# Side-chain edits in a minibinder against a Teredinibacter histidine kinase

One asparagine on a target helix met the starting binder in three ways: it touched two isoleucines and hydrogen-bonded to the backbone of a strand. It belonged to a multi-sensor hybrid histidine kinase from Teredinibacter, and the sequence used may cover just one domain of that protein.

Target: MQNNVVLDTAMLASLRELLADKFVELVTTYNRDCALRIDAIRSALLTPEFSVINHEAHGIKGSSRNIGANSLADLCEKLEQKARAQDPAGMEQLFTAIEQDFAVVSAELTQLIA

Starting binder, 93 residues: MSENPEIIRIGRIRIYFLDDKNLSKESIKKFKEAFEEHKKEVEESGEEIGVILFYRDKNGELKAVQLMIDPEGDEYDEEKVEKILKELEERLE

In silico complex, binder last:
């Protein structure tokens, strides 16, 4: 039940079938790019640098929508909205949820290409 | 010599291939036109479109770039696309 909320498995099955060996590159790029963006957000939260948080959250949101990780994308959209409003309240809690959701998404995607 | 870009559509996702067999001045031109069409479609519908572009870098390695076109726009996505297309065009000259 919860795994379906984290990843759209029907969409991923379609992508995997259509992309064949290119699916591995898609997953590899997603995992690497999102991990780098998460690191950038973590650093930006210290100041905070709202412009950086907004930009990086936007990137994770877009990449996550493309692979069917809609729960993670929704979390990033909320962080993006707070950054645009320059509202730090709850950002750290939201970022922790983003980190946790990404860890699950990344692990599941990695198993699909193993 | 003139090849149409290969495209796969899955819901709001558009997947393009500008790898070796699909790479030409015409396929790059058609991708640029399609990207502008997607921006217009997003403006009219209010719903984002995902774009996944596969290409090969200077070393021949397969790369993917993932973009989202949304109603608020994103100049960083446009700059990323322009850089990739410029590198591909340089290879064709």
């Amino acid at each position: 039940m919860q795994n379906n909320v984290v990843l759209d498995t029907a969409m991923l099955a379609s992508l995997r079938e259509l992309l064949a060996d290119k699916f591995v590159e898609l997953v590899t790029t997603y995992n690497r790019d999102c991990a780098l963006r998460i690191d950038a957000i973590r650093s930006a939260l210290l100041t905070p640098e709202f412009s950086v948080i907004n930009h990086e959250a936007h990137g994770i949101k877009g990449s996550s929508r493309n692979i069917g990780a809609n729960s993670l994308a929704d979390l990033c959209e909320k962080l993006e909205q707070k950054a645009r409003a320059q509202d730090p309240a709850g950002m750290e809690q939201l970022f922790t949820a983003i980190e946790q959701d990404f860890a699950v998404v990344s692990a599941e995607l990695t198993q699909l290409i193993a | 010599m003139s090849e149409n870009p290969e495209i796969i559509r899955i819901g709001r996702i558009r997947i393009y291939f500008l790898d070796d067999k699909n790479l030409s001045k015409e396929s790059i031109k058609k991708f640029k036109e399609a990207f502008e069409e997607h921006k217009k479609e997003v403006e009219e519908s209010g719903e984002e479109i995902g774009v996944i572009l596969f290409y090969r870098d200077k070393n021949g390695e397969l790369k993917a770039v993932q973009l989202m076109i949304d109603p608020e726009g994103d100049e960083y996505d446009e700059e990323k696309v322009e850089k990739i297309l410029k590198e591909l065009e340089e290879r064709l000259e």

All structures and binding effects described here were predicted by computation, and none was measured.

The binder laid four strands across the target's helices. Besides that asparagine, Asn66, the target offered a hydrophobic patch of Met11, Leu15, Leu18, Leu19 and Leu26, and a more polar region including His55, His58, Lys61, Arg65 and Arg84. Each mutant was made from the current lead, initially the starting binder, and compared with it. Edits always refer to binder residues.

Mutant 1. Changing alanine 64 to lysine was predicted to weaken binding greatly. On the fourth strand, the alanine had only grazed the target's Glu25 and Thr29. The mutant could not be placed reliably on the target, so the idea that a long, charged side chain lacked room there remained a guess.

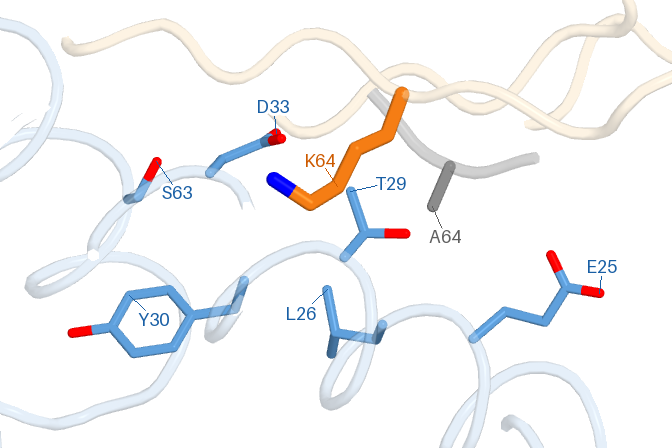
Alanine 64 to lysine, with the old side chain gray, the new one orange and target residues, including Glu25, Leu26 and Thr29, blue. In every panel, a dashed line is a polar contact in that particular model; the text goes by what most predictions agree on, which may be fewer bonds.

Mutant 2. Isoleucine 15 to tryptophan, on the second strand, also weakened predicted binding sharply. Isoleucine had rested against the target's Leu19, and tryptophan reached Leu15 and Leu26 as well, but the binder's Asp70 lost its salt bridge to target Lys61. The bulky ring may have shifted the binder, costing more than the extra hydrophobic contact repaid.

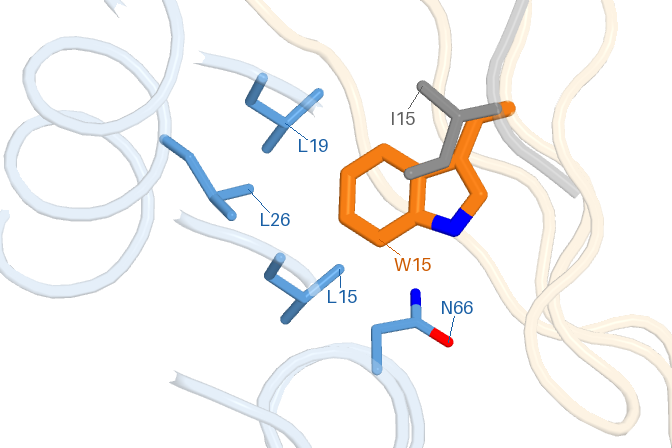
Isoleucine 15 to tryptophan, with target Leu15, Leu19, Leu26 and Asn66.

Mutant 3. Aspartate 74 to histidine left predicted binding about the same. This loop position stayed against the target's His58, while its hydrogen bond moved from that residue to target Arg84, apparently an even trade. The edit was not kept.

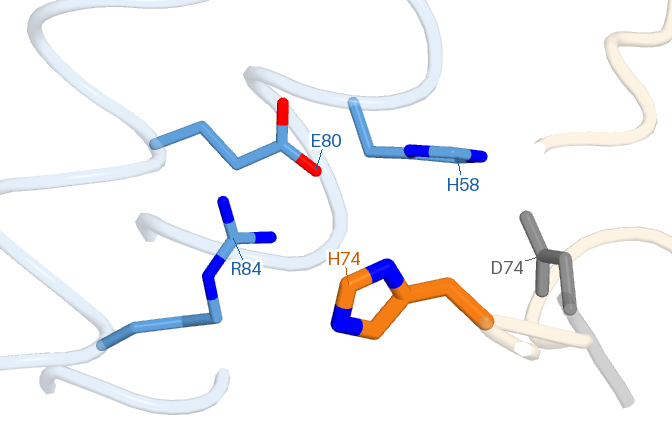
Aspartate 74 to histidine, with target His58, Glu80 and Arg84.

Mutant 4. Glycine 50 to glutamate was predicted to weaken binding severely. On the third strand, glycine had scarcely met the target's Asn66. Glutamate pressed against both Arg65 and Asn66, and the binder's Glu48 lost its salt bridge to that arginine. An acid beside an arginine looked attractive, but the added bulk probably disturbed the existing fit.

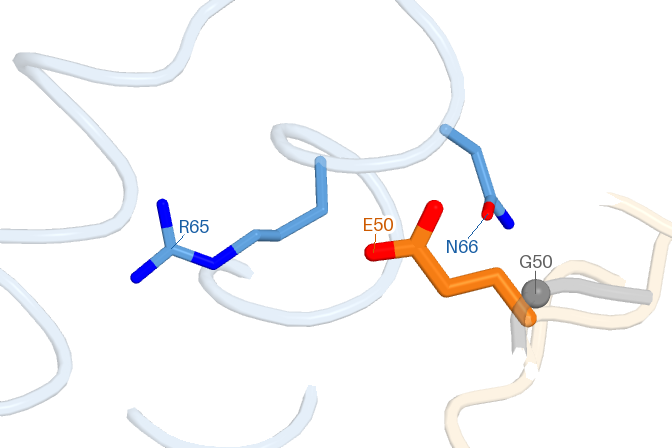
Glycine 50 to glutamate, beside target Arg65 and Asn66.

Mutant 5. Isoleucine 13 to methionine, together with tyrosine 76 to isoleucine, made no appreciable difference to predicted binding. Methionine kept the contacts with target Met11 and Asn66 and added Leu15, while isoleucine lay against target His55 as tyrosine had. With these partners largely preserved, little seemed to have changed, and the starting binder remained the current lead.

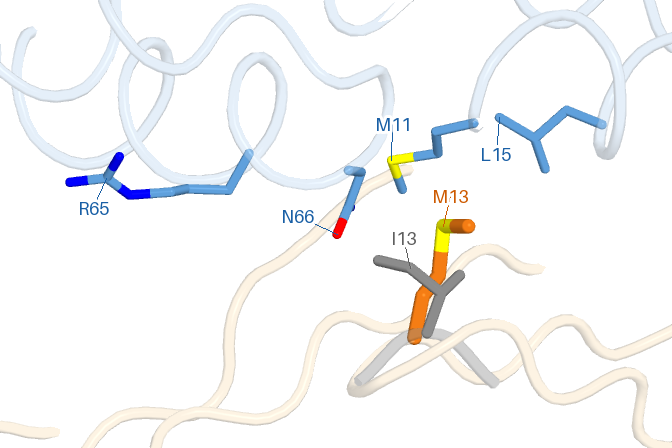
Isoleucine 13 to methionine, with target Met11, Leu15, Arg65 and Asn66.

Mutant 6. Glutamine 66 to methionine was predicted to strengthen binding, and this mutant became the current lead. From the fourth strand, glutamine had touched the target's Leu26 and Ser63; methionine held both and added Thr29 and Tyr30. Among other gains, the binder's Phe54 now reached target Leu26. A flexible, nonpolar side chain probably suited this leucine and tyrosine surface better than an amide, which is costly to bury without hydrogen bonds.

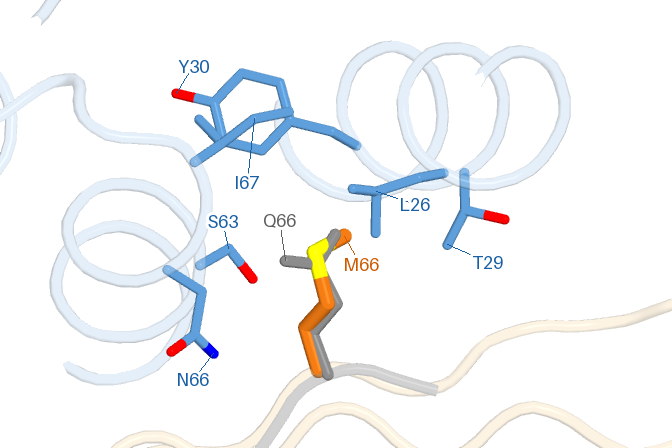
Glutamine 66 to methionine, with target Leu26, Thr29, Tyr30 and Ser63.

Mutant 7. Isoleucine 13 to threonine and methionine 68 to leucine together strengthened predicted binding. Threonine gave up target Met11 but hydrogen-bonded to Asn66, and the binder's Ile10 took over the Met11 contact. Leucine stayed on target Gly62 and exchanged Arg65 for His58 and Lys61. Either the new hydrogen bond or the repacking could have helped, since neither edit was tested alone. Both joined Met66 in the current lead.

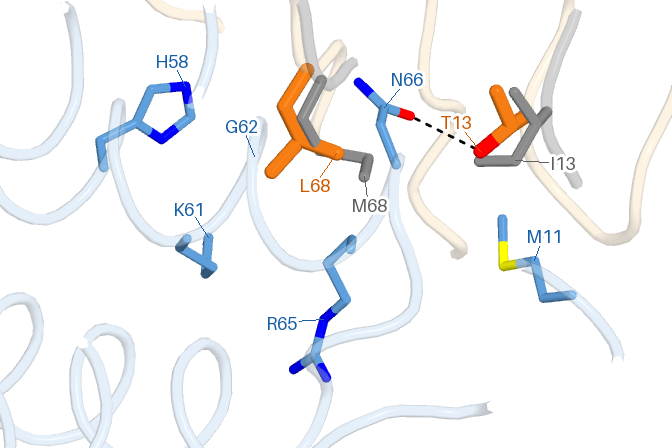
Isoleucine 13 to threonine and methionine 68 to leucine, with target Met11, His58, Lys61, Gly62 and Asn66.

Mutant 8. Isoleucine 15 to valine, paired with leucine 62 to tyrosine, was predicted to weaken binding. The shorter valine nearly lost touch with target Leu19, whereas tyrosine kept leucine's contacts with target Lys22 and Glu25. Looser hydrophobic packing was a plausible cause, although the tyrosine could not be excluded.

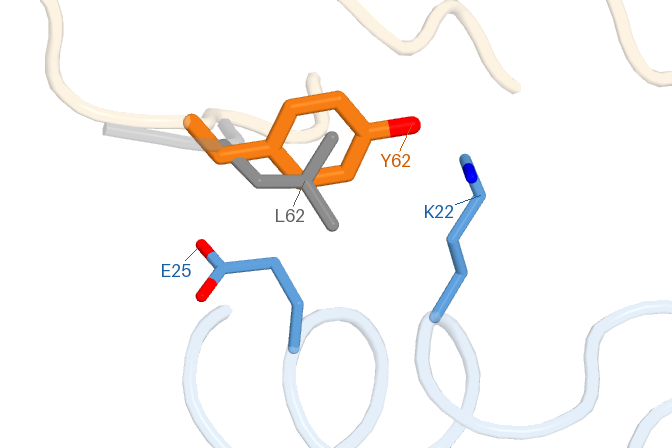
Leucine 62 to tyrosine, beside target Lys22 and Glu25.

Mutant 9. With aspartate 77 to glutamate, predicted binding was essentially unchanged. Aspartate, on the second helix, had brushed target His58, and the longer glutamate formed a salt bridge with target Arg37. Water competes for such charges, which may explain why the pair brought no benefit. The current lead stood.

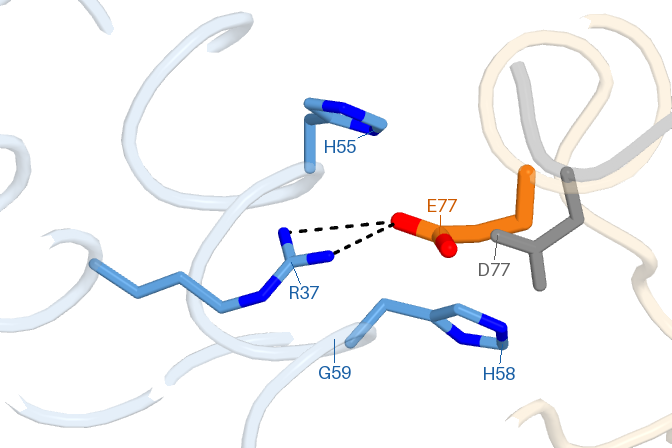
Aspartate 77 to glutamate, with target Arg37, His55 and His58.

Mutant 10. Glycine 50 to asparagine weakened binding in the prediction. The new side chain lay against target Arg65 and Asn66, and the binder's Thr13 lost its hydrogen bond to Asn66. As with glutamate, filling this space seemed to displace a neighbor's interaction.

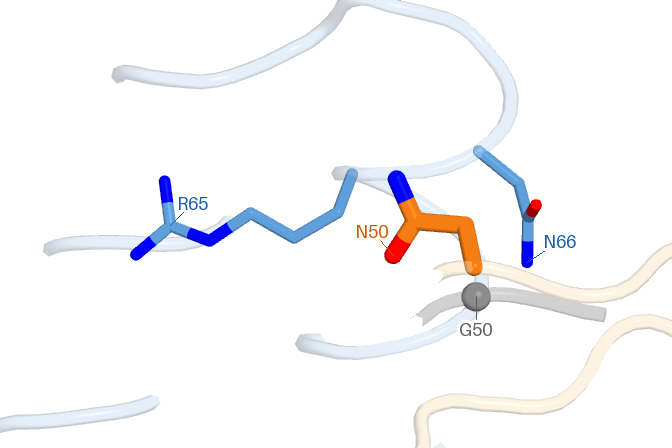
Glycine 50 to asparagine, beside target Arg65 and Asn66.

Mutant 11. Serine 27 to alanine with glutamate 72 to phenylalanine had no clear effect on predicted binding, and neither was retained. Position 27, on the first helix, had no lasting contact with the target in either form. In the current lead, the loop residue Glu72 leaned on target Arg84 without its original salt bridge, and phenylalanine did likewise.

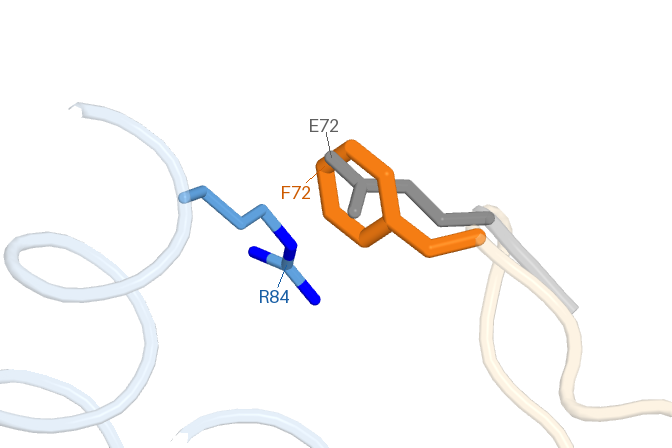
Glutamate 72 to phenylalanine, beside target Arg84.

Mutant 12. Glutamate 72 to phenylalanine, now with tyrosine 76 to lysine, again left predicted binding level with the current lead. The new side chains kept the old partners, target Arg84 and His55 respectively, suggesting that both positions tolerated quite different chemistry. Neither edit was carried forward.

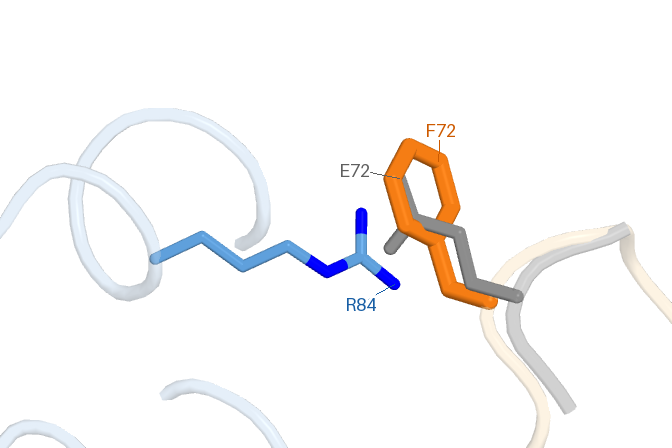
Glutamate 72 to phenylalanine in this mutant, with target Arg84.

Mutant 13. Histidine 38 to alanine was predicted to be neutral and was not adopted. Neither side chain engaged the target consistently from this position on the first helix, so there was presumably little to gain or lose.

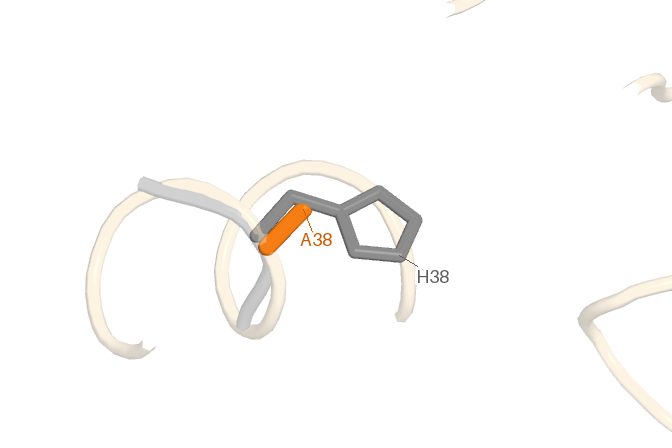
Histidine 38 to alanine, with no target residue near enough to draw.

Mutant 14. Glutamate 48 to asparagine plus lysine 63 to tyrosine was predicted to weaken binding by a large margin. The loop glutamate had lain along target Arg65 and formed a salt bridge with it, while the shorter, neutral asparagine held no stable contact. Position 63 only skimmed target Glu25 before and after. The lost pairing was the likelier cause, though the edits were not separated.

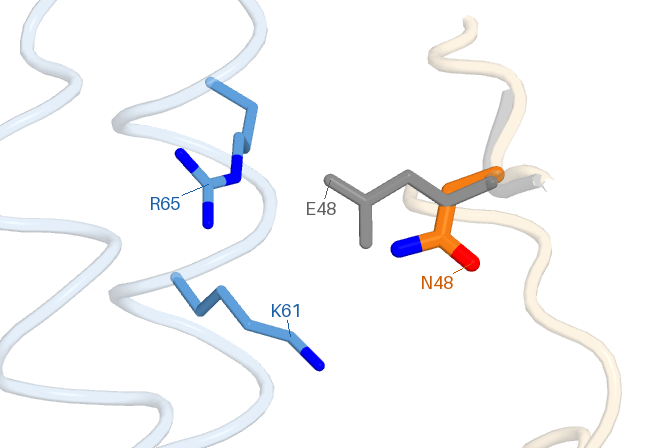
Glutamate 48 to asparagine, with target Lys61 and Arg65.

Mutant 15. Glycine 50 to threonine gave weaker predicted binding. Threonine touched target Arg65 and Asn66 and even hydrogen-bonded to the latter, but the binder's Thr13 lost its own bond there, and Ile10 left target Met11. All three replacements for this glycine had added local contacts while breaking others, consistent with a shortage of room.

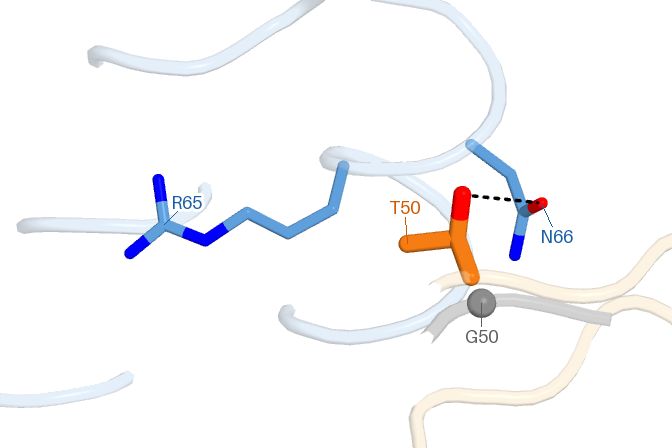
Glycine 50 to threonine, beside target Arg65 and Asn66.

Mutant 16. Methionine 66 to glutamine, combined with aspartate 74 to asparagine, was predicted to weaken binding. Glutamine gave up target Thr29 and Tyr30, and the binder's Phe54 slipped off target Leu26, reversing gains from mutant 6. Asparagine may have added to the loss: Asp74 had been touching target His58 and, by now, hydrogen-bonding to His55, and neither contact survived.

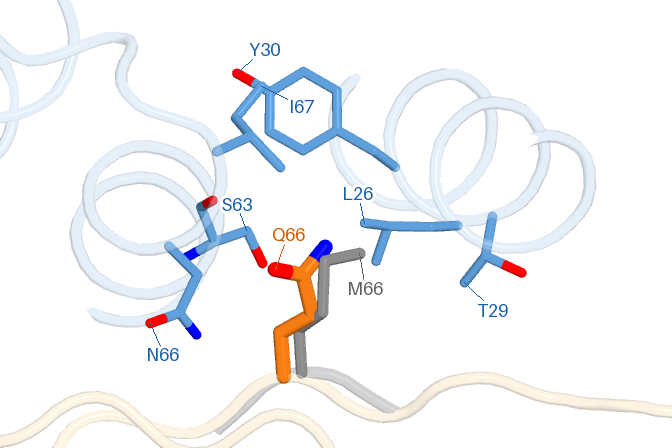
Methionine 66 to glutamine, with target Leu26, Thr29, Tyr30 and Ser63.

Mutant 17. Isoleucine 52 to histidine with aspartate 74 to leucine greatly weakened predicted binding. On the third strand, histidine still touched target Leu26 and Asn66, but it put a polar ring where a hydrocarbon had been. Leucine lost aspartate's contacts with the two target histidines, and the binder's Asp70 lost its salt bridge to target Lys61. Either edit, or both, could have been responsible.

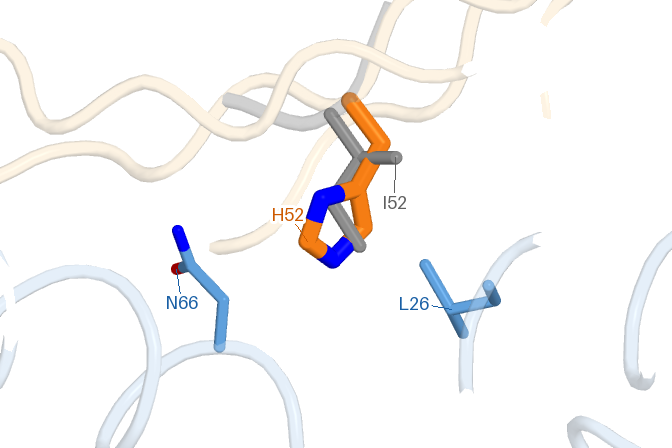
Isoleucine 52 to histidine, with target Leu26 and Asn66.

The best design overall was mutant 7, which carried isoleucine 13 to threonine, glutamine 66 to methionine and methionine 68 to leucine. Its interface was modelled with confidence, and it was predicted to bind far more strongly than the starting binder.

Final binder: MSENPEIIRIGRTRIYFLDDKNLSKESIKKFKEAFEEHKKEVEESGEEIGVILFYRDKNGELKAVMLLIDPEGDEYDEEKVEKILKELEERLE

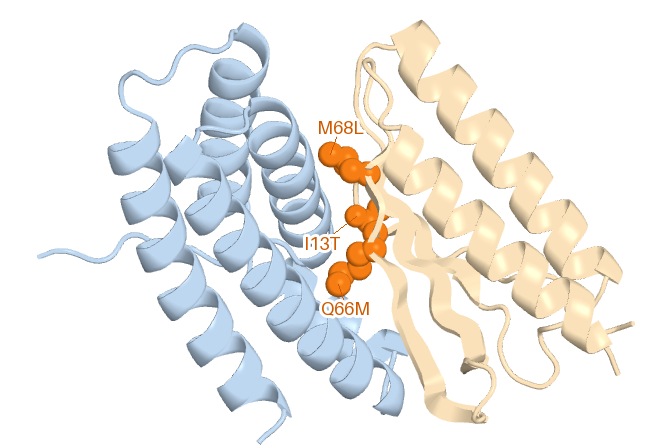
The final complex, with the target pale blue, the binder pale orange and the side chains that differ from the start as orange spheres.

Against this target, the predictions favored a nonpolar sheet face over the leucine-rich patch, supplied by the binder's Ile8, Ile10, Ile15, Phe17, Ile52 and Phe54. The clearest single gain was methionine at binder position 66, reaching target Thr29 and Tyr30. Threonine 13, hydrogen-bonded to target Asn66, and leucine 68, over target Gly62, were favored as a pair. Around this core, the favored design kept acids at binder positions 19, 48 and 70, facing target Lys22, Arg65 and Lys61, and a residue at 74 able to stay against target His58. Binder positions 27, 38, 72, 76 and 77 tolerated the edits tried.

The predictions argued against replacing the binder's Gly50, and against tryptophan at 15 or lysine at 64. On the less direct evidence of paired edits, they also disfavored valine at 15, histidine at 52 and removal of the acid at 48. Extra contacts alone were not enough, especially when they displaced an existing hydrogen bond or salt bridge.